Student: The target is acyl carrier protein from Pseudomonadota: MKAEQSEVVKIIHDANTQIDFDKLSPEIYLRDIGADSLDMMTILLGLQDKYGIEIPDEAVEKLNSVAAICDFINNT

The starting nanobody is: QVQLQESGGGLVQAGGSLRLSCAASGSISSDAFMGWYRQAPGKQREFVAISNGRRSLYAGSVKGRFTISRDNAKNTVYLQMNSLEPEDTAVYYCNVIQNKRKYWGQGTQVTVSA

Structure prediction before any mutation:
Amino acid sequence: MKAEQSEVVKIIHDANTQIDFDKLSPEIYLRDIGADSLDMMTILLGLQDKYGIEIPDEAVEKLNSVAAICDFINNT
Amino acid sequence: QVQLQESGGGLVQAGGSLRLSCAASGSISSDAFMGWYRQAPGKQREFVAISNGRRSLYAGSVKGRFTISRDNAKNTVYLQMNSLEPEDTAVYYCNVIQNKRKYWGQGTQVTVSA
Repeated sequence: MKAEQSEVVKIIHDANTQIDFDKLSPEIYLRDIGADSLDMMTILLGLQDKYGIEIPDEAVEKLNSVAAICDFINNT
Repeated sequence: QVQLQESGGGLVQAGGSLRLSCAASGSISSDAFMGWYRQAPGKQREFVAISNGRRSLYAGSVKGRFTISRDNAKNTVYLQMNSLEPEDTAVYYCNVIQNKRKYWGQGTQVTVSA
């Protein structure tokens, strides 16, 4: 399965996060535009739900931007 | 506006079980995220579990021992805690996320004795 950046952006939208979507770009760190630890958990849950995958604990720290999330899913 | 009330905390011996409940008032959408965090004395609040009604995510320290579940008819989320250890001693907080807002309960104390 190949994840596209637009799909990941939609997941982040649906995760009810408080990020500033006007500043969102593929490379920006989500925490730099307002994501807190709870937002990261809702995003992670949305990714696992959409792609039907289990994201291991050691990979979570790498999922810090739209681009990084796409890279992770596409290399899994 | 959502108000949350936890219950089911208490004192239990190591190896025992408890079931926490969190009743939500107000309108809760089926797409809401509902979950549990905990805070032990002198520590930061830490993630325990979260669910969107279809999937659940657990902290590594509780995976396999704790189960989050949800009763939409009662607007209630549960945390079944098995094989409790003294390290699980904390105040457990329920949370709900919907409409880009985060709601927290007041917490319920869980104490696990050796």

Tutor: All structures and binding effects here are computed predictions that experiments would have to confirm.

Student: Numbering each chain sequentially, the first variant has binder mutations R54K, N95T and I97M. Arg54 forms a salt bridge with target Asp49, while Asn95 and Ile97 touch target Leu38. What happens?

Tutor: The score is about level, so the starting design stays. Met97 reaches target Asn16, Leu38 and Thr42, but Lys54 and Thr95 only graze their partners. Gains and losses may cancel.

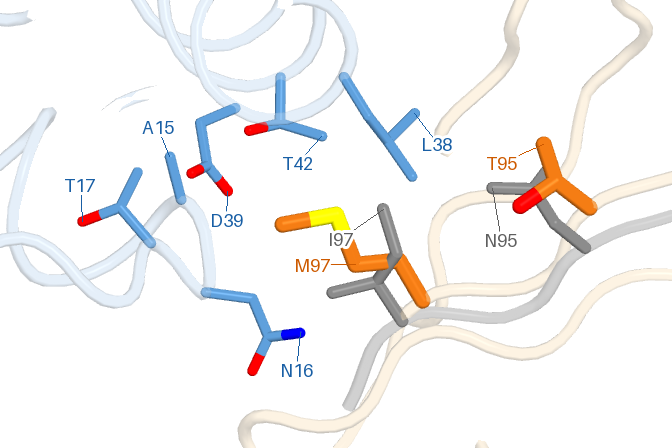
I97M and N95T near target Asn16, Leu38 and Thr42, with old side chains gray, new ones orange and target residues blue. Throughout, dashed lines are the polar contacts of just the one model drawn; the text follows the consensus of the predictions, so the two can differ.

Student: What about R55V? Arg55 touches target Gln48, Asp49 and Gly52, and hydrogen-bonds to Gln48's backbone.

Tutor: This variant is superior by the score and becomes the best design so far. Val55 meets target Leu45 and Asp49, and binder Ile50 also reaches Leu45. Removing arginine's bulky tip may let the loop settle against that leucine.

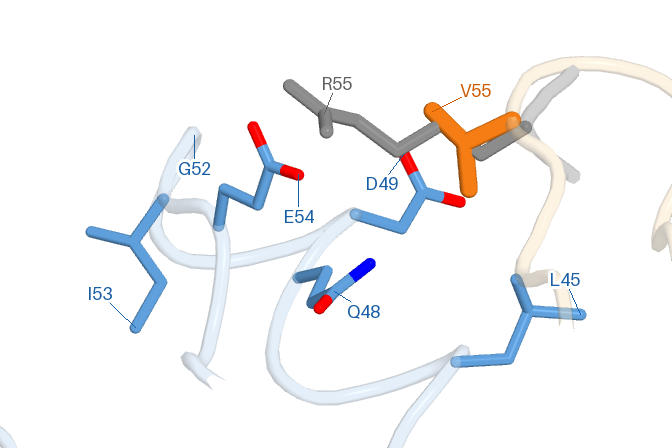
R55V near target Leu45, Gln48 and Asp49.

Student: And R54L, at the arginine paired with target Asp49?

Tutor: It is far inferior by the score. Leu54 makes no lasting contact. Small gains elsewhere apparently cannot replace the salt bridge.

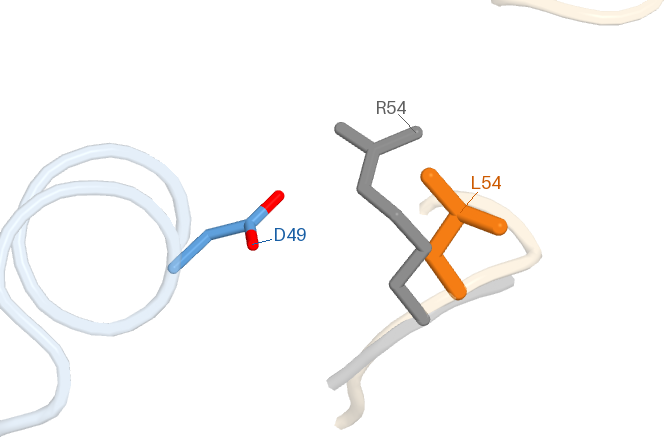
R54L beside target Asp49.

Student: Binder Ser51 only brushes target Leu45. What does S51Q do?

Tutor: The score hardly moves, and serine stays. Glutamine is just as peripheral, which probably explains it.

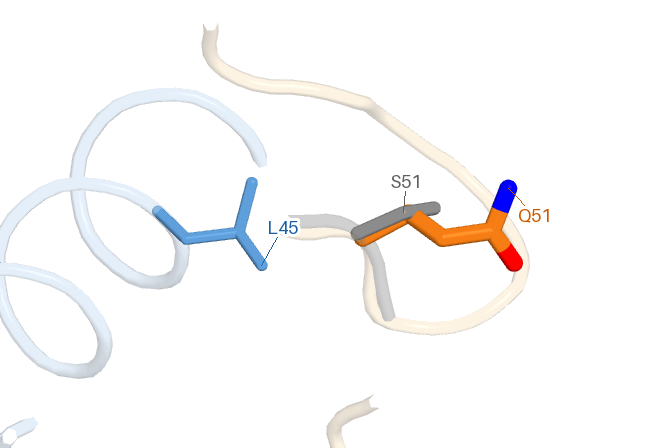
S51Q beside target Leu45.

Student: How does N52D fare? Asn52 rests against target Leu45 and hydrogen-bonds to Asp49.

Tutor: By the score, it is inferior. Asp52 still touches Leu45, but replaces the hydrogen bond with a negative charge near Asp49, which likely repels it. Binder Leu57 also loses target Leu44.

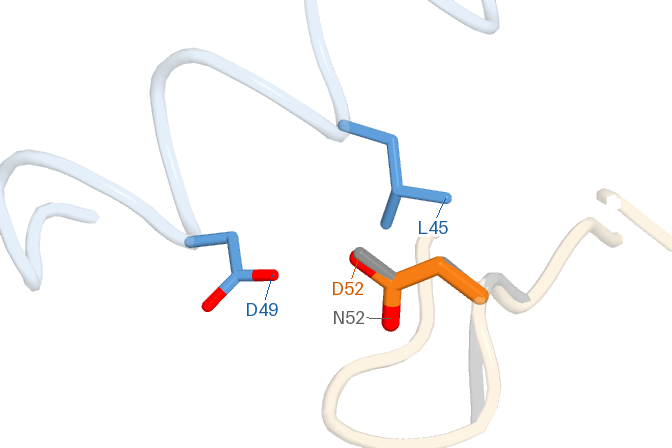
N52D near target Leu45 and Asp49.

Student: Binder Ile97 currently touches target Asn16 and Leu38. What about I97V?

Tutor: Valine is superior by the score and is carried forward. It contacts target Leu38 and Thr42, while binder Tyr37 gains hydrogen bonds to target Ser37 and the Leu38 backbone. The smaller side chain may allow a closer fit.

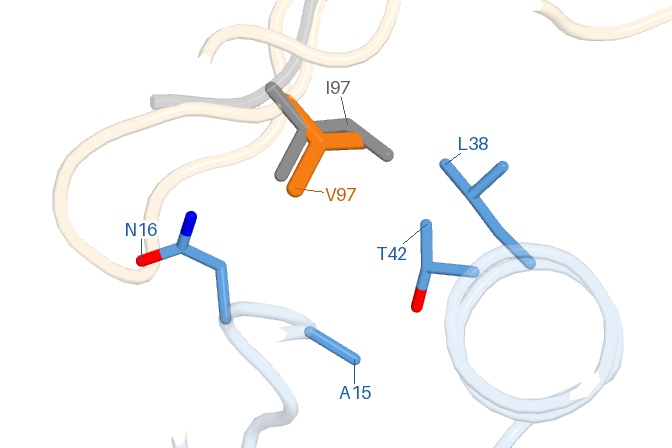
I97V near target Asn16, Leu38 and Thr42.

Student: Now take F33V, N52G and K100G together. Phe33 covers target Ala15, Thr42 and Leu45; Asn52 meets target Leu45 and Asp49; and Lys100's backbone bonds to target Asn16 and Gln18.

Tutor: The combination is inferior by the score. Val33 retains only Leu45, Gly52 loses the Asp49 bond, and Gly100 loses Gln18. Binder Asn99 also loses its bond to Asn16. The interface thins, but no single mutation can be blamed.

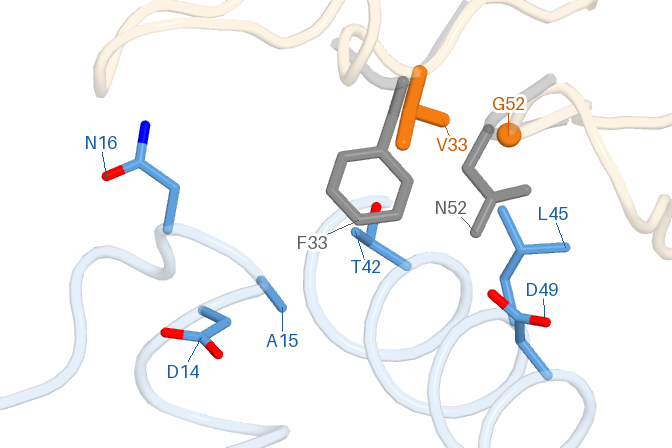
F33V and N52G near target Ala15, Thr42, Leu45 and Asp49.

Student: What of D31N, V55R and K100N? Asp31 has no stable contact, Val55 touches target Leu45 and Asp49, and Lys100 bonds to target Asn16 and Gln18.

Tutor: That variant comes out inferior by the score. Positions 31 and 100 behave as before, while Arg55 gains a salt bridge to Asp49 but leaves Leu45. Reversing the earlier R55V is the likeliest cause, though it is not isolated here.

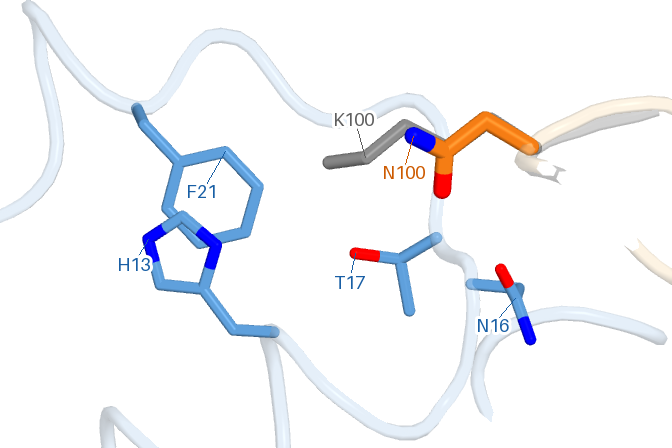
K100N near target His13, Asn16 and Phe21.

Student: And K102F? Lys102 forms salt bridges with target Asp36 and Asp39, hydrogen-bonds to Gln18 and touches Leu38.

Tutor: By the score, it is inferior by a wide margin. Phe102 keeps only Leu38. Binder Tyr37 loses its hydrogen bonds, and binder Lys63 its salt bridge to target Asp57. The Asp36 and Asp39 pair probably needs a positive partner.

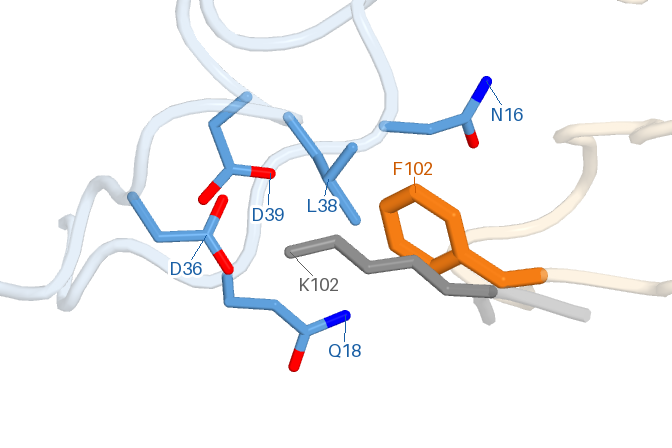
K102F near target Gln18, Asp36, Leu38 and Asp39.

Student: What does N52I do, given asparagine's contacts with target Leu45 and Asp49?

Tutor: It proves far inferior by the score. The binder cannot be placed reliably, so its contacts are unknown. Isoleucine's side chain cannot donate a hydrogen bond to Asp49, which may contribute.

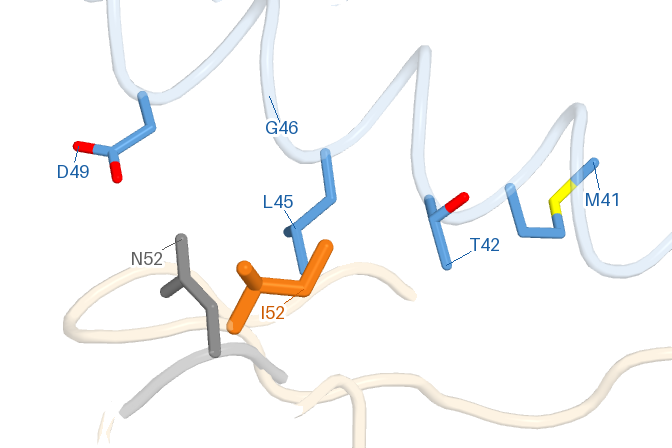
N52I overlaid on the earlier design's pose, near target Leu45 and Asp49.

Student: Next come I50L, V55K and K100H. Ile50 touches target Met41 and Leu45, Val55 meets target Leu45 and Asp49, and Lys100 engages target Asn16 and Gln18.

Tutor: Together they are superior by the score, giving a new best design so far. Leu50 adds target Thr42, and Lys55 lies against Asp49. His100 keeps the backbone bonds, adds target His13 and Phe21, and hydrogen-bonds to the Thr17 backbone. Broader contact plausibly helps, but the credit cannot be divided.

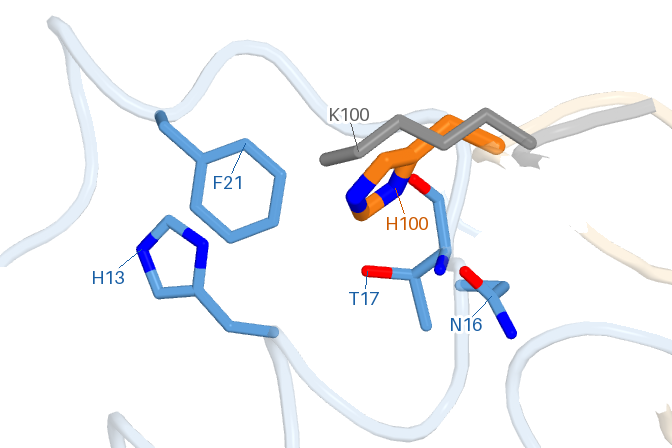
K100H near target His13, Asn16, Thr17 and Phe21.

Student: How about L50W, R54H and H100S? Leu50 touches target Met41, Thr42 and Leu45, Arg54 pairs with target Asp49, and His100 sits among target His13, Asn16 and Phe21.

Tutor: This set is greatly inferior by the score, with no dependable model of the complex. Crowding by tryptophan, a lost salt bridge and lost ring contacts are all possible causes.

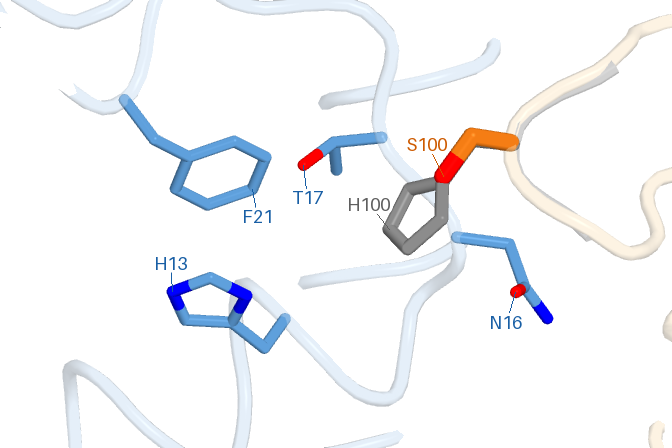
H100S overlaid on the earlier design's pose, near target His13, Asn16 and Phe21.

Student: And H100L alone? Besides those contacts, His100 hydrogen-bonds to target Asn16, Thr17 and Gln18.

Tutor: Leucine is far inferior by the score. It holds only Asn16, which binder Val97 stops touching. This site seems to reward histidine's flat, polar ring over plain hydrophobic bulk.

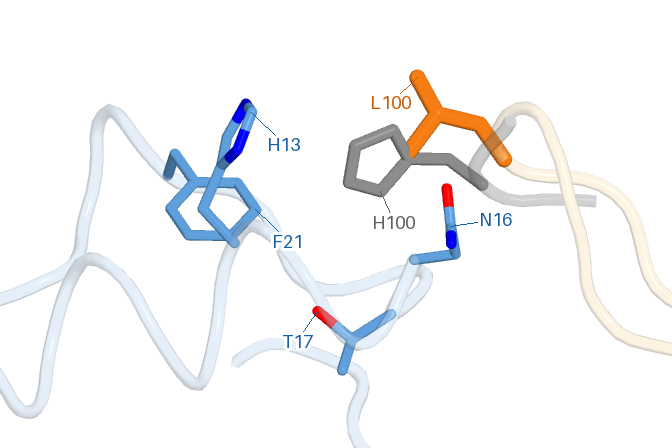
H100L near target His13, Asn16, Thr17 and Phe21.

Student: What happens with L50F, where leucine lies against target Met41, Thr42 and Leu45?

Tutor: The score rates it far inferior. Phe50 trades Leu45 for target Leu38, and binder Tyr37 loses both hydrogen bonds. The ring may be too large to leave its neighbors undisturbed.

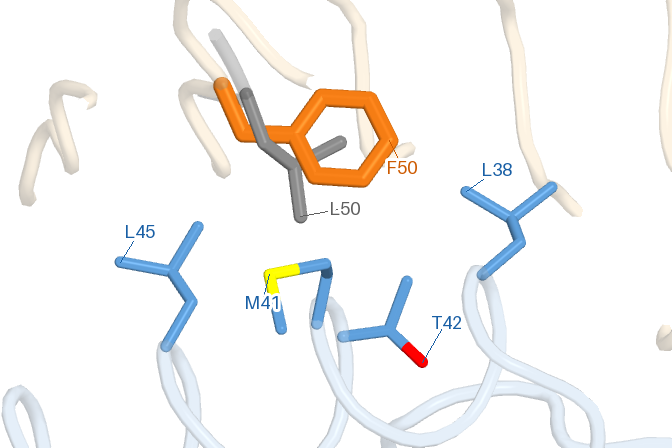
L50F near target Leu38, Met41, Thr42 and Leu45.

Student: Binder Leu57 contacts target Leu44 and Leu45. What about L57I?

Tutor: It is about equal by the score, so leucine remains. Ile57 keeps both contacts and adds target Met41, suggesting that either shape suits this hydrophobic patch.

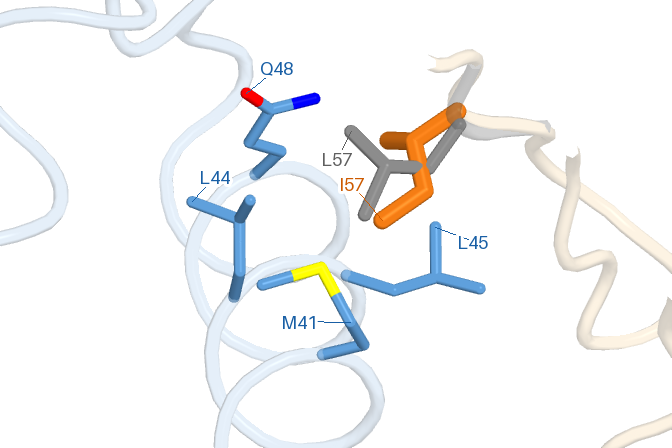
L57I near target Met41, Leu44 and Leu45.

Student: Consider D31Y, F33K and V97L. Asp31 grazes target Asn16, Phe33 covers target Ala15, Thr42 and Leu45, and Val97 touches target Asn16, Leu38 and Thr42.

Tutor: The result is greatly inferior by the score. Tyr31 finds no stable partner. Lys33 bonds to target Asp14's backbone, but of their old contacts it and Leu97 keep only Thr42. Binder Asn99 and His100 also lose bonds. Reduced hydrophobic coverage is a plausible shared cause.

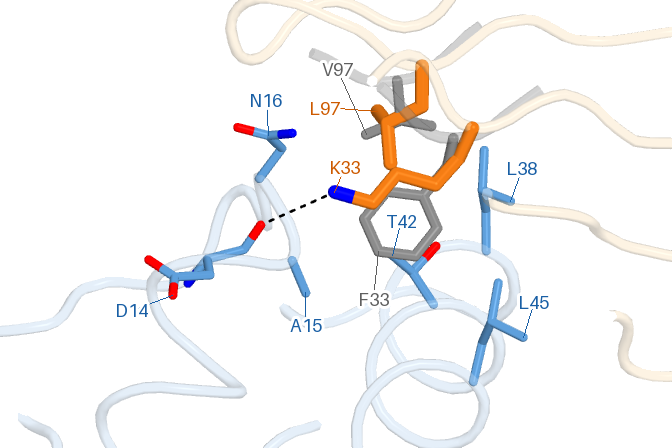
F33K and V97L near target Asp14, Leu38, Thr42 and Leu45.

Student: And V97Y by itself, at that valine facing target Asn16, Leu38 and Thr42?

Tutor: By the score, tyrosine is far inferior. It keeps Leu38 and Thr42, but binder Tyr37 loses its hydrogen bonds and binder Asn95 leaves Leu38. A rigid ring probably wedges the surfaces apart.

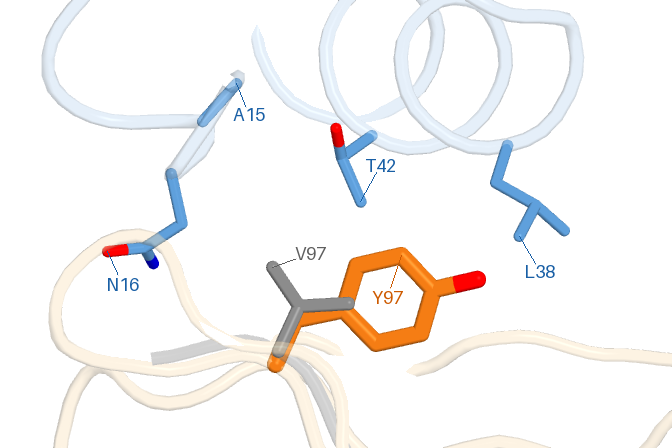
V97Y near target Asn16, Leu38 and Thr42.

Student: What about F33T, S51L and H100Y? Phe33 spans target Ala15, Thr42 and Leu45, Ser51 skims Leu45, and His100 engages the target loop around Asn16.

Tutor: This variant is far inferior by the score. Thr33 keeps only Thr42, and Leu51 remains peripheral. Tyr100 retains many contacts but bonds to the backbone of target His13 instead of Thr17. Losing Phe33 may matter, although it is never changed alone.

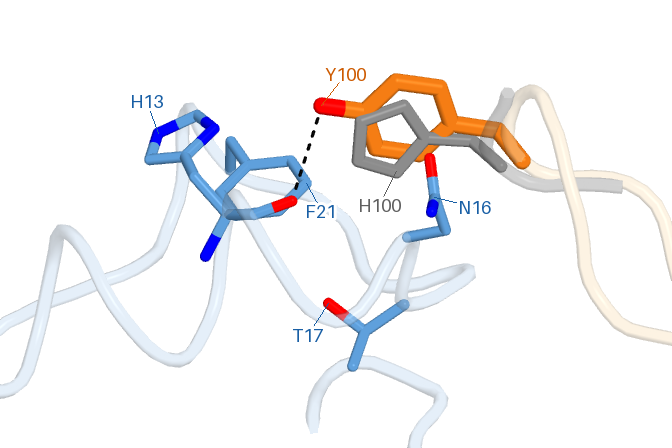
H100Y near target His13, Asn16, Thr17 and Phe21.

Student: Binder Arg101 lightly brushes target Asn16 and Gln18. How does R101Y do?

Tutor: The score is essentially unchanged, and arginine stays. Tyr101 merely grazes Gln18, so this side chain probably contributes little.

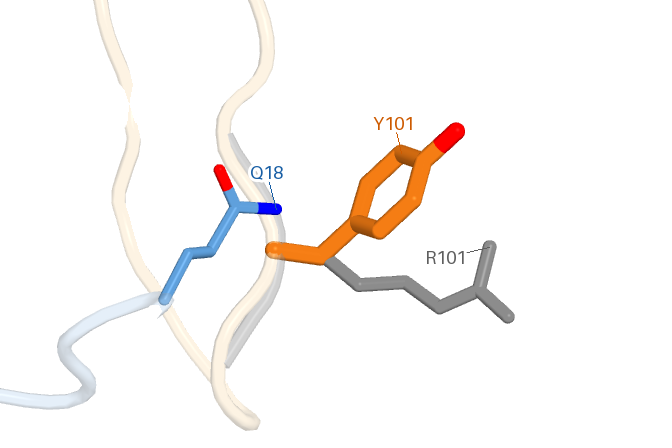
R101Y beside target Gln18.

Student: Which design is best overall?

Tutor: The one carrying I50L, R55K (by way of valine), I97V and K100H. It is far superior to the start by the score, and its interface is predicted with confidence: QVQLQESGGGLVQAGGSLRLSCAASGSISSDAFMGWYRQAPGKQREFVALSNGRKSLYAGSVKGRFTISRDNAKNTVYLQMNSLEPEDTAVYYCNVVQNHRKYWGQGTQVTVSA

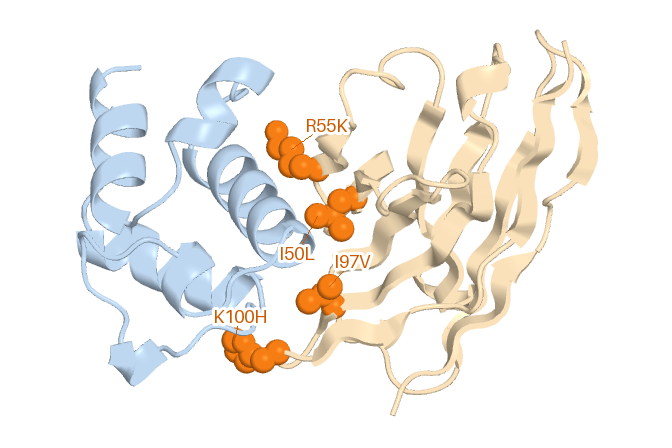
The final complex, with the target pale blue, the binder pale orange and side chains that differ from the start as orange spheres.

Student: What does this target want from a binder?

Tutor: The predictions favor a closely fitted hydrophobic center over target Leu38, Met41, Thr42, Leu44 and Leu45. The binder supplies aromatic Phe33, Tyr37, Phe47 and Trp104, medium aliphatic residues at 50 and 57, and a compact valine at 97.

Around that center, they favor positive charges facing the target's acids: binder Arg54 for Asp49, and binder Lys102 for Asp36 and Asp39. They also favor a neutral hydrogen-bond donor at binder position 52, and histidine at 100 against the target's Asn16 loop.

Binder positions 51 and 101 look tolerant. The predictions argue against large rings at 50 or 97, an acid or isoleucine at 52, hydrophobic replacements at 54, 100 or 102 and, less certainly, giving up the ring at 33.